# Mutating an antibody Fv against a bacterial C-terminal sorting domain

The surface this Fv covers is mostly β-strand, with a mix of aromatic, aliphatic and charged side chains and a few loop residues alongside. It belongs to a bacterial secretion system C-terminal sorting domain-containing protein, and the sequence shown may be just one domain of it.

Target sequence: MYQNYPNPFNPSTTLRYSIPKESVVKLKIYNLLGKEVASLVNNSQPAGVYKYSFDGSNLSSGIYFIYLQAGDFVQTRKMTLLK

Starting Fv: VH: DVQLQESGPSLVKPSQTLSLTCSVTGDSVSSGDWSWIRKFPGNRLEYMGYVFSDGSTSYNPSLKSRISITRDTSKNQYYLDLNSVTTEDTATYYCANLWKVYWGQGTLVTVSA VL: DIVLTQSPATLSVTPGNSVSLSCRASQSIDSMLHWYQQKSHESPRLLIKFATIRQSGIPSRFSGSGSGTDFTLSINSVETEDFGMYFCQQLYQSPFTFGGGTKLEIK

In silico complex, binder last:
Amino acid sequence: MYQNYPNPFNPSTTLRYSIPKESVVKLKIYNLLGKEVASLVNNSQPAGVYKYSFDGSNLSSGIYFIYLQAGDFVQTRKMTLLK
Amino acid sequence: DVQLQESGPSLVKPSQTLSLTCSVTGDSVSSGDWSWIRKFPGNRLEYMGYVFSDGSTSYNPSLKSRISITRDTSKNQYYLDLNSVTTEDTATYYCANLWKVYWGQGTLVTVSA
Amino acid sequence: DIVLTQSPATLSVTPGNSVSLSCRASQSIDSMLHWYQQKSHESPRLLIKFATIRQSGIPSRFSGSGSGTDFTLSINSVETEDFGMYFCQQLYQSPFTFGGGTKLEIK
């Protein structure tokens, strides 16, 4: 999973990741307290590179983390919303 | 408030299966990912694995052939089974949520004949 | 797997002095690192999340810095209650490994 761009963002950013083989993928956004604030992907995806726009208009400024699950693999990154 | 409580035997014989329960109150085991972590007598912490919100699992490769983590959402519990234990599995076992940062009190399990 | 190397393994300090504890990752982990304190017979206590953010209720003498591969926990004016084990954990990718720990002890 790549760093989101722009970061910091206001109110939108692009999330980008690659899936090396077909997997059940979950792409979620959590706040600093570990509460899920968005779910962008929850399905099987073939191998490939994916982009999603995330709109933080209804969220408070602060630190969030991007959670990517692909099968039994998890990767995370931090992103910063500055309104 | 969220609380995690480990329960199970404090003594297990070599070659048996170590089985532990984590009881969760104040949050749902179907919400987020829930993990098992152990601390060896030398103060070394080891991430063992966890169960995802959908019931699938991810395990530390060092334990992959011996570990099973399961859950029962109706009881709001999740479980650790560690097969074929040896004295090297003597440790304090913790249940934890790594994202919300909750830890149980820990339970010492001794593996001895 | 991502290896976290903590140094020194043991750090002896006189109360009132300041110290720095190191955690080095085998690859970039962004800022996805937590610092814990663990005293004997207790659960780990979260001090710093995401490398630099002090957890609510943690005294301001604790601070974290670093990103990528090199991380530091600083304790200004160590108090007697600070003695114990300190661990780093990466949350960048599974398996979410721990460092070997640093023992902070009275000199």

All structures and binding effects here are computed predictions, with no experimental measurements behind them. Binder residues are labelled VH or VL and numbered sequentially along each chain, not by an antibody scheme. Each variant is built on, and compared with, the best design so far, called the template.

## VH W99N

The predicted effect of VH W99N, in CDR-H3, is strongly negative. The tryptophan lies against target F65, Y67 and T76, whereas the asparagine variant cannot be placed reliably on the target, so there are no new contacts to compare. A small polar amide probably cannot replace an indole ring on this largely aromatic patch.

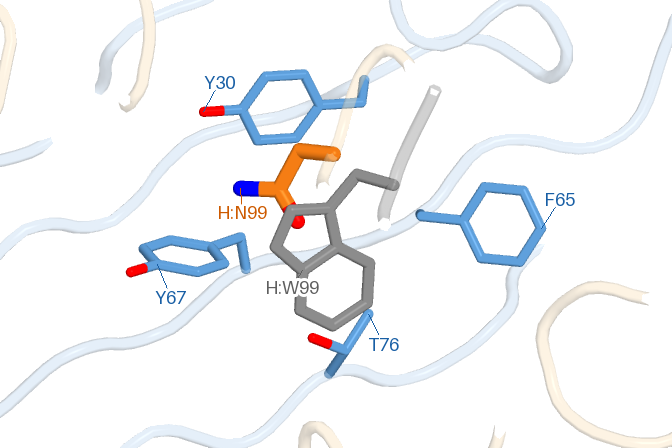
VH W99N, with the old side chain in gray, the new one in orange, and target Y30, F65, Y67 and T76 in blue. In every panel, a dashed line is a polar contact in that particular model; the text goes by what most predictions agree on, which may be fewer bonds.

## VH S53F

In CDR-H2, VH S53F has a negative predicted effect. Serine hydrogen-bonds to target K28, while phenylalanine only rests against it, and VL Q93 also loses its packing with target Q75. The lysine's charged tip likely prefers a hydroxyl partner to a nonpolar ring.

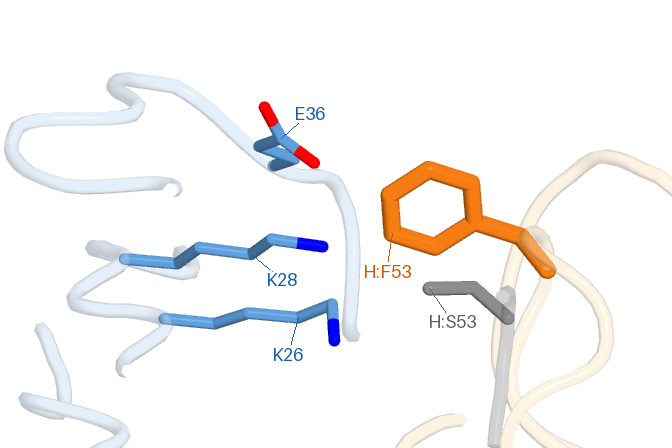
VH S53F beside target K26, K28 and E36.

## VL Y92H

For VL Y92H, in CDR-L3, the predicted effect is positive. Both residues contact target Q75 and pair backbone to backbone with target T76. Histidine gives up the hydrogen bond to target Q75, but adds one to the target T76 backbone and packs against target R77. The smaller ring may place its polar atoms better along this strand. This variant becomes the template.

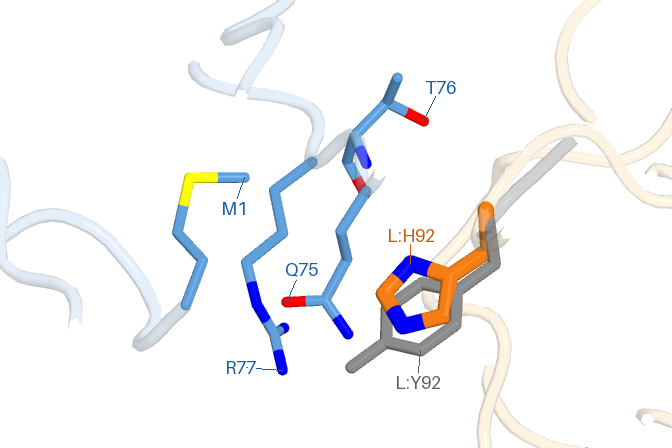
VL Y92H with target M1, Q75, T76 and R77.

## VL S94V

VL S94V, also in CDR-L3, comes out negative in the prediction. Valine keeps the main-chain pairing and packing with target V74, but has no hydroxyl for serine's additional hydrogen bond to that backbone. Several VH contacts also go, including the bond from VH D33 to target Y67. The missing hydroxyl is a plausible cause.

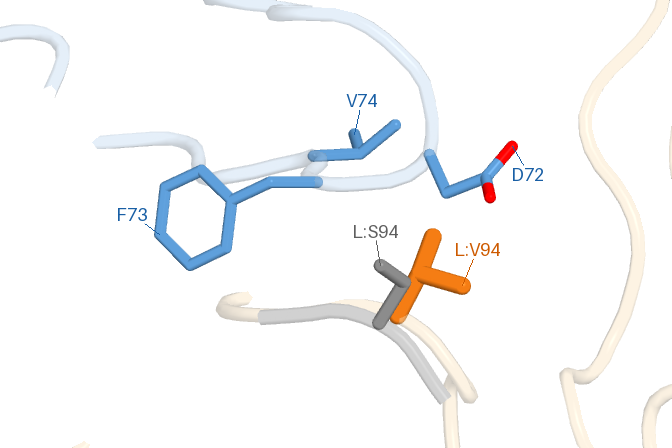
VL S94V next to target D72, F73 and V74.

## VL F96I

The prediction for VL F96I is negative. This CDR-L3 phenylalanine sits against target V74, while isoleucine makes no lasting contact with the target. Being hydrophobic seems insufficient here without the ring's reach.

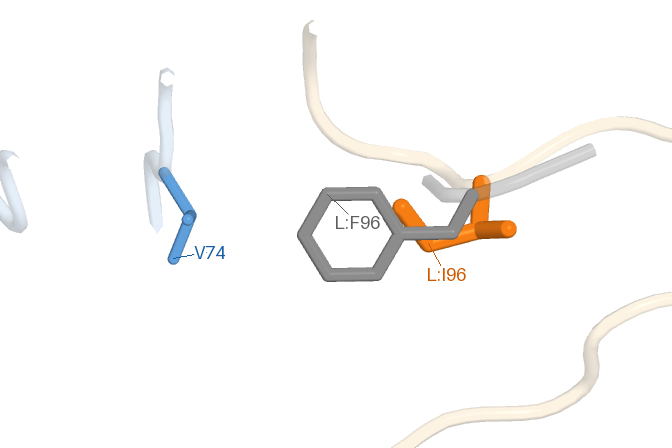
VL F96I and target V74.

## VL H92Y + VL Q93S

Together, VL H92Y + VL Q93S have a negative predicted effect. The restored tyrosine hydrogen-bonds to target R77 but lacks histidine's extra bond to the target T76 backbone. Serine keeps glutamine's contact with target F73 and loses its bond to target Q75. Those losses may outweigh the gains, which include a salt bridge from VL D30 to target R77. Undoing the earlier histidine probably contributes, and the serine's own effect is not isolated.

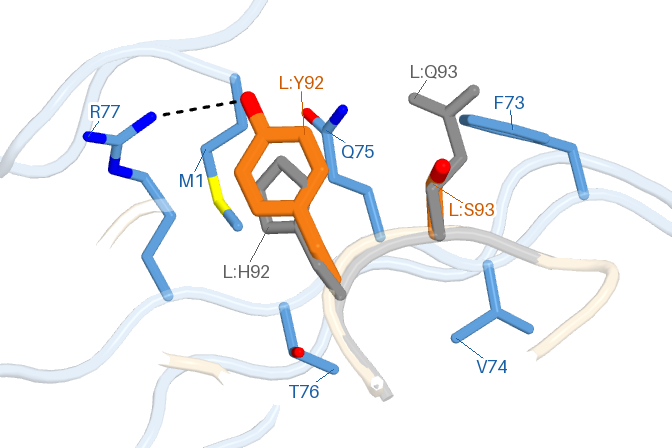
VL H92Y + VL Q93S along target F73, Q75, T76 and R77.

## VH T57R + VL K49I

Pairing VH T57R in CDR-H2 with VL K49I in the framework gives a negative predicted effect. VH position 57 stays peripheral, grazing target Q69 in place of D72, and the isoleucine contacts target L32 as the lysine did. Elsewhere, VH D33 switches its hydrogen bond from target Y67 to Y30, VH F52 leaves target V74, and VH S58 loses its bond to target D72. The contacts do not show which mutation is responsible.

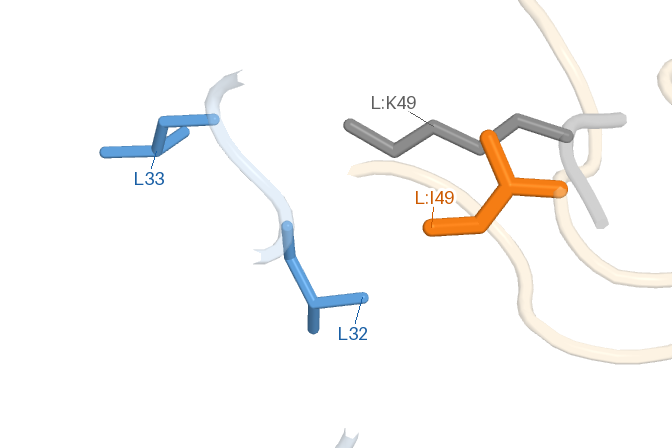
VL K49I near target L32 and L33.

## VL M32I + VL H92Y

The predicted effect is negative for VL M32I + VL H92Y. In CDR-L1, methionine spans target F65, T76 and R77, whereas isoleucine touches target F65 and K78. The tyrosine lacks both histidine's contact with target R77 and its extra bond to target T76. Each mutation thins the contacts with the same stretch of strand, so either could contribute.

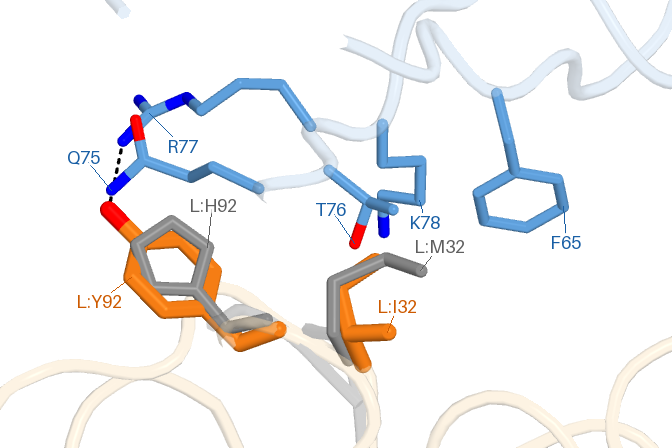
VL M32I + VL H92Y with target F65 and Q75 through K78.

## VL S94Y

With VL S94Y, the computed effect is negative. Main-chain pairing and packing with target V74 survive, but the side-chain hydrogen bond does not, and VH F52 loses contact with target Q69 and V74. Tyrosine has a hydroxyl, though presumably too far out to stand in for serine's.

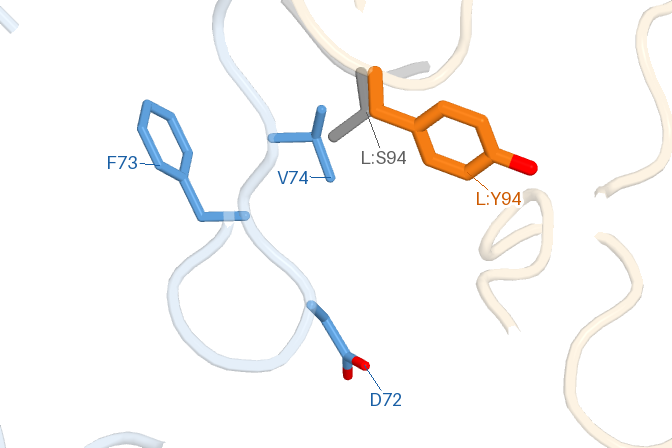
VL S94Y beside target D72, F73 and V74.

## VL S94T

VL S94T is predicted to be about neutral. Threonine preserves all of serine's contacts with target V74, including the side-chain hydrogen bond. Because valine is nearly the same shape and fares worse, a hydroxyl close to the backbone looks like the useful feature. The template keeps serine.

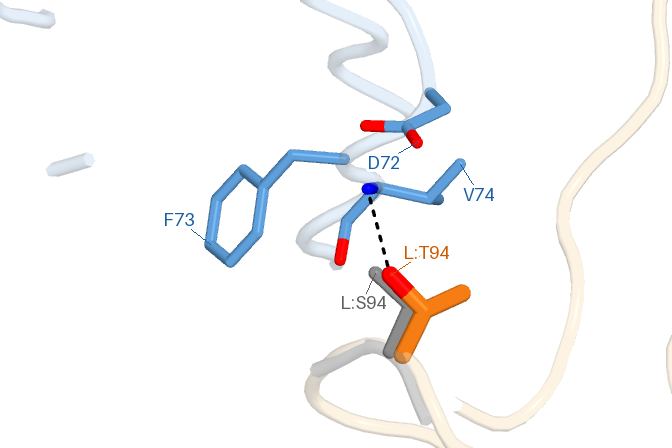
VL S94T with target D72, F73 and V74.

## VL I53F

In CDR-L2, VL I53F leaves the prediction essentially unchanged. Phenylalanine retains the contact with target L32 and also reaches target I63. Extra hydrophobic contact at this spot apparently adds little, and the mutation is not carried forward.

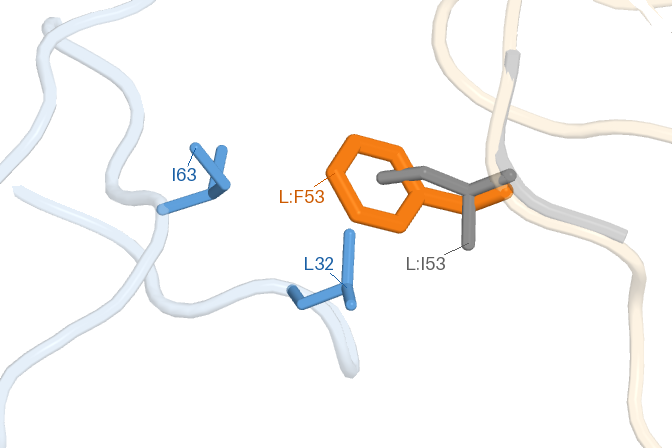
VL I53F near target L32 and I63.

## VL F50I + VL I53N

The CDR-L2 pair VL F50I + VL I53N has a positive predicted effect. Both positions still touch target L32, and VL position 50 trades target F65 for K78. VL D30 gains a salt bridge with target R77, and VL K49 a hydrogen bond to the target L32 backbone. Less bulk may let these charged neighbors settle closer, though neither mutation can be credited alone. Both enter the template.

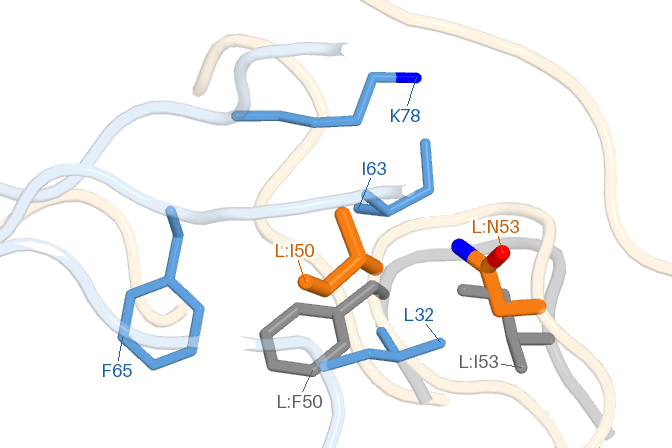
VL F50I + VL I53N among target L32, I63, F65 and K78.

## VL S94P

A strongly negative effect is predicted for VL S94P. Proline touches target V74 but makes neither of serine's hydrogen bonds to it, having no backbone NH and no hydroxyl. VH S58 also loses target D72. Valine and tyrosine at least keep the main-chain bond, which may explain why they cost less.

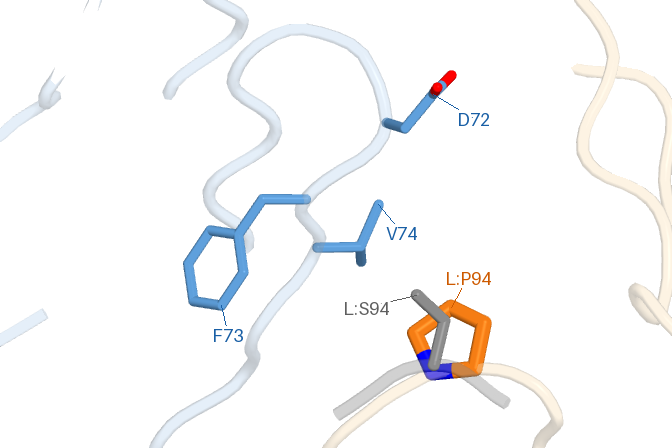
VL S94P next to target D72, F73 and V74.

## VL M32I

On its own, VL M32I is negative in the prediction. In this template methionine reaches target F65, T76, R77 and K78, while isoleucine keeps only target T76 and R77. The salt bridge from VL D30 to target R77 goes too. A shorter, β-branched side chain probably cannot follow this surface as flexible methionine does.

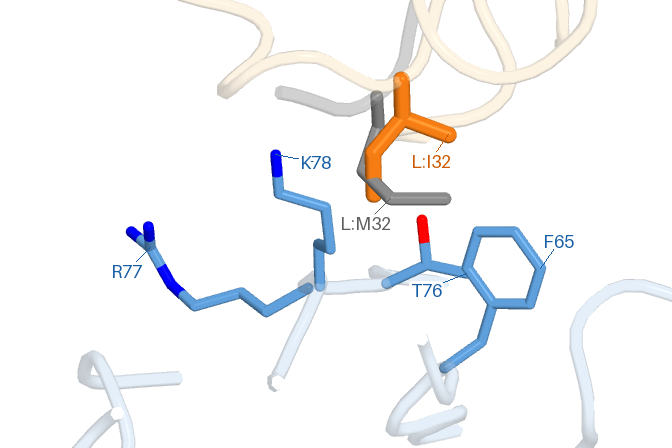
VL M32I with target F65, T76, R77 and K78.

## VH F52N

The predicted effect of VH F52N, in CDR-H2, is positive. Phenylalanine packs against target Q69 and V74, while asparagine only brushes target K26, Y67 and Q69, so the local contacts do not explain the gain.

Elsewhere, VH W99 adds target Y30 and G34, and VL K49 bonds to the target L33 backbone, although VH D33 and VH S58 lose hydrogen bonds. Removing the ring may let the Fv seat differently. The mutation joins the template.

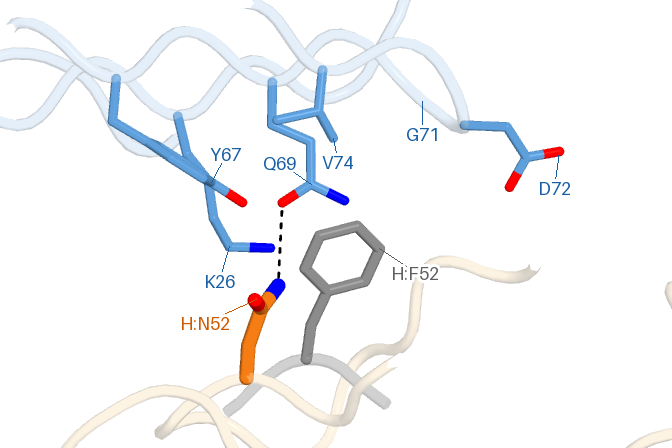
VH F52N among target K26, Y67, Q69 and V74.

## VL M32Y

For VL M32Y, the prediction is strongly negative. Tyrosine holds on to target F65 and T76 but loses methionine's contacts with target R77 and K78. The VL D30 salt bridge and the bond from VL K49 to target L33 also disappear. A rigid, bulky ring seems to suit this space even less than isoleucine does.

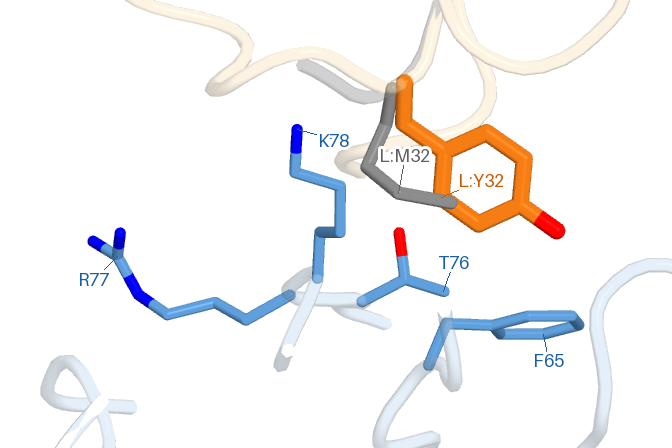
VL M32Y beside target F65, T76, R77 and K78.

## VH T57H

VH T57H has a roughly neutral predicted effect. Where threonine only skims target Q69, histidine bonds to it through its own backbone, and VH S58 regains its bond to the target D72 backbone. Such peripheral hydrogen bonds may do little more than replace bonds to water. The template keeps threonine.

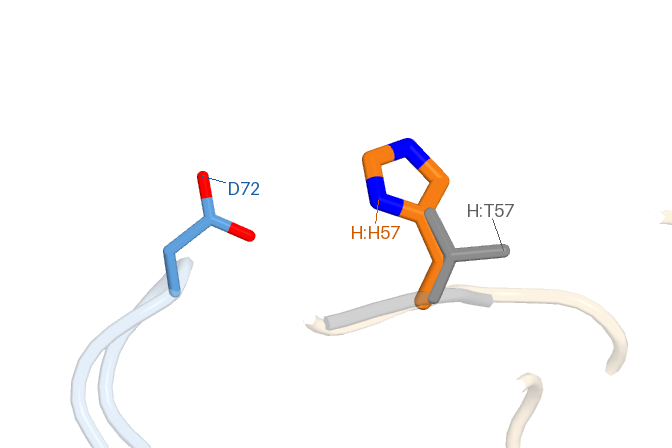
VH T57H near target D72.

## The resulting Fv: VH F52N + VL F50I + VL I53N + VL Y92H

The best design overall carries these four mutations. Relative to the starting Fv, their combined predicted effect is strongly positive, and the interface is modelled with confidence.

Final Fv: VH: DVQLQESGPSLVKPSQTLSLTCSVTGDSVSSGDWSWIRKFPGNRLEYMGYVNSDGSTSYNPSLKSRISITRDTSKNQYYLDLNSVTTEDTATYYCANLWKVYWGQGTLVTVSA VL: DIVLTQSPATLSVTPGNSVSLSCRASQSIDSMLHWYQQKSHESPRLLIKIATNRQSGIPSRFSGSGSGTDFTLSINSVETEDFGMYFCQQLHQSPFTFGGGTKLEIK

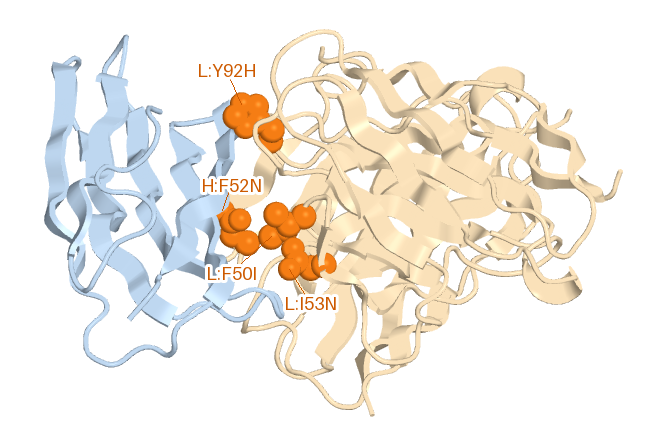
The whole final complex, with the target in pale blue, the binder in pale orange, and side chains that differ from the start as orange spheres.

## What this target wants from a binder

The predictions favor a large aromatic residue at VH 99, where tryptophan covers target Y30, G34, F65, Y67 and T76. At VL 32 they favor a long, flexible hydrophobic side chain, with methionine spanning target F65 and T76 through K78. Asparagine at the first position, and isoleucine or tyrosine at the second, are the substitutions to avoid.

Along target V74 to T76, the modelled interface relies on hydrogen bonds between CDR-L3 and the target backbone. Histidine is preferred to tyrosine at VL 92. VL 94 appears to need both a backbone NH and a short hydroxyl side chain, so serine or threonine fits, while valine, tyrosine and especially proline are disfavored. At VL 96, phenylalanine reaches target V74 where isoleucine does not.

Around this core, more hydrophobic bulk brings no predicted benefit. The favored choices are asparagine at VH 52, serine at VH 53 facing target K28, and the combination of VL I50 and VL N53 beside target L32. The salt bridge from VL D30 to target R77 looks worth preserving, though it also appears in a variant that fares worse, so an added contact is best judged alongside whatever is lost elsewhere.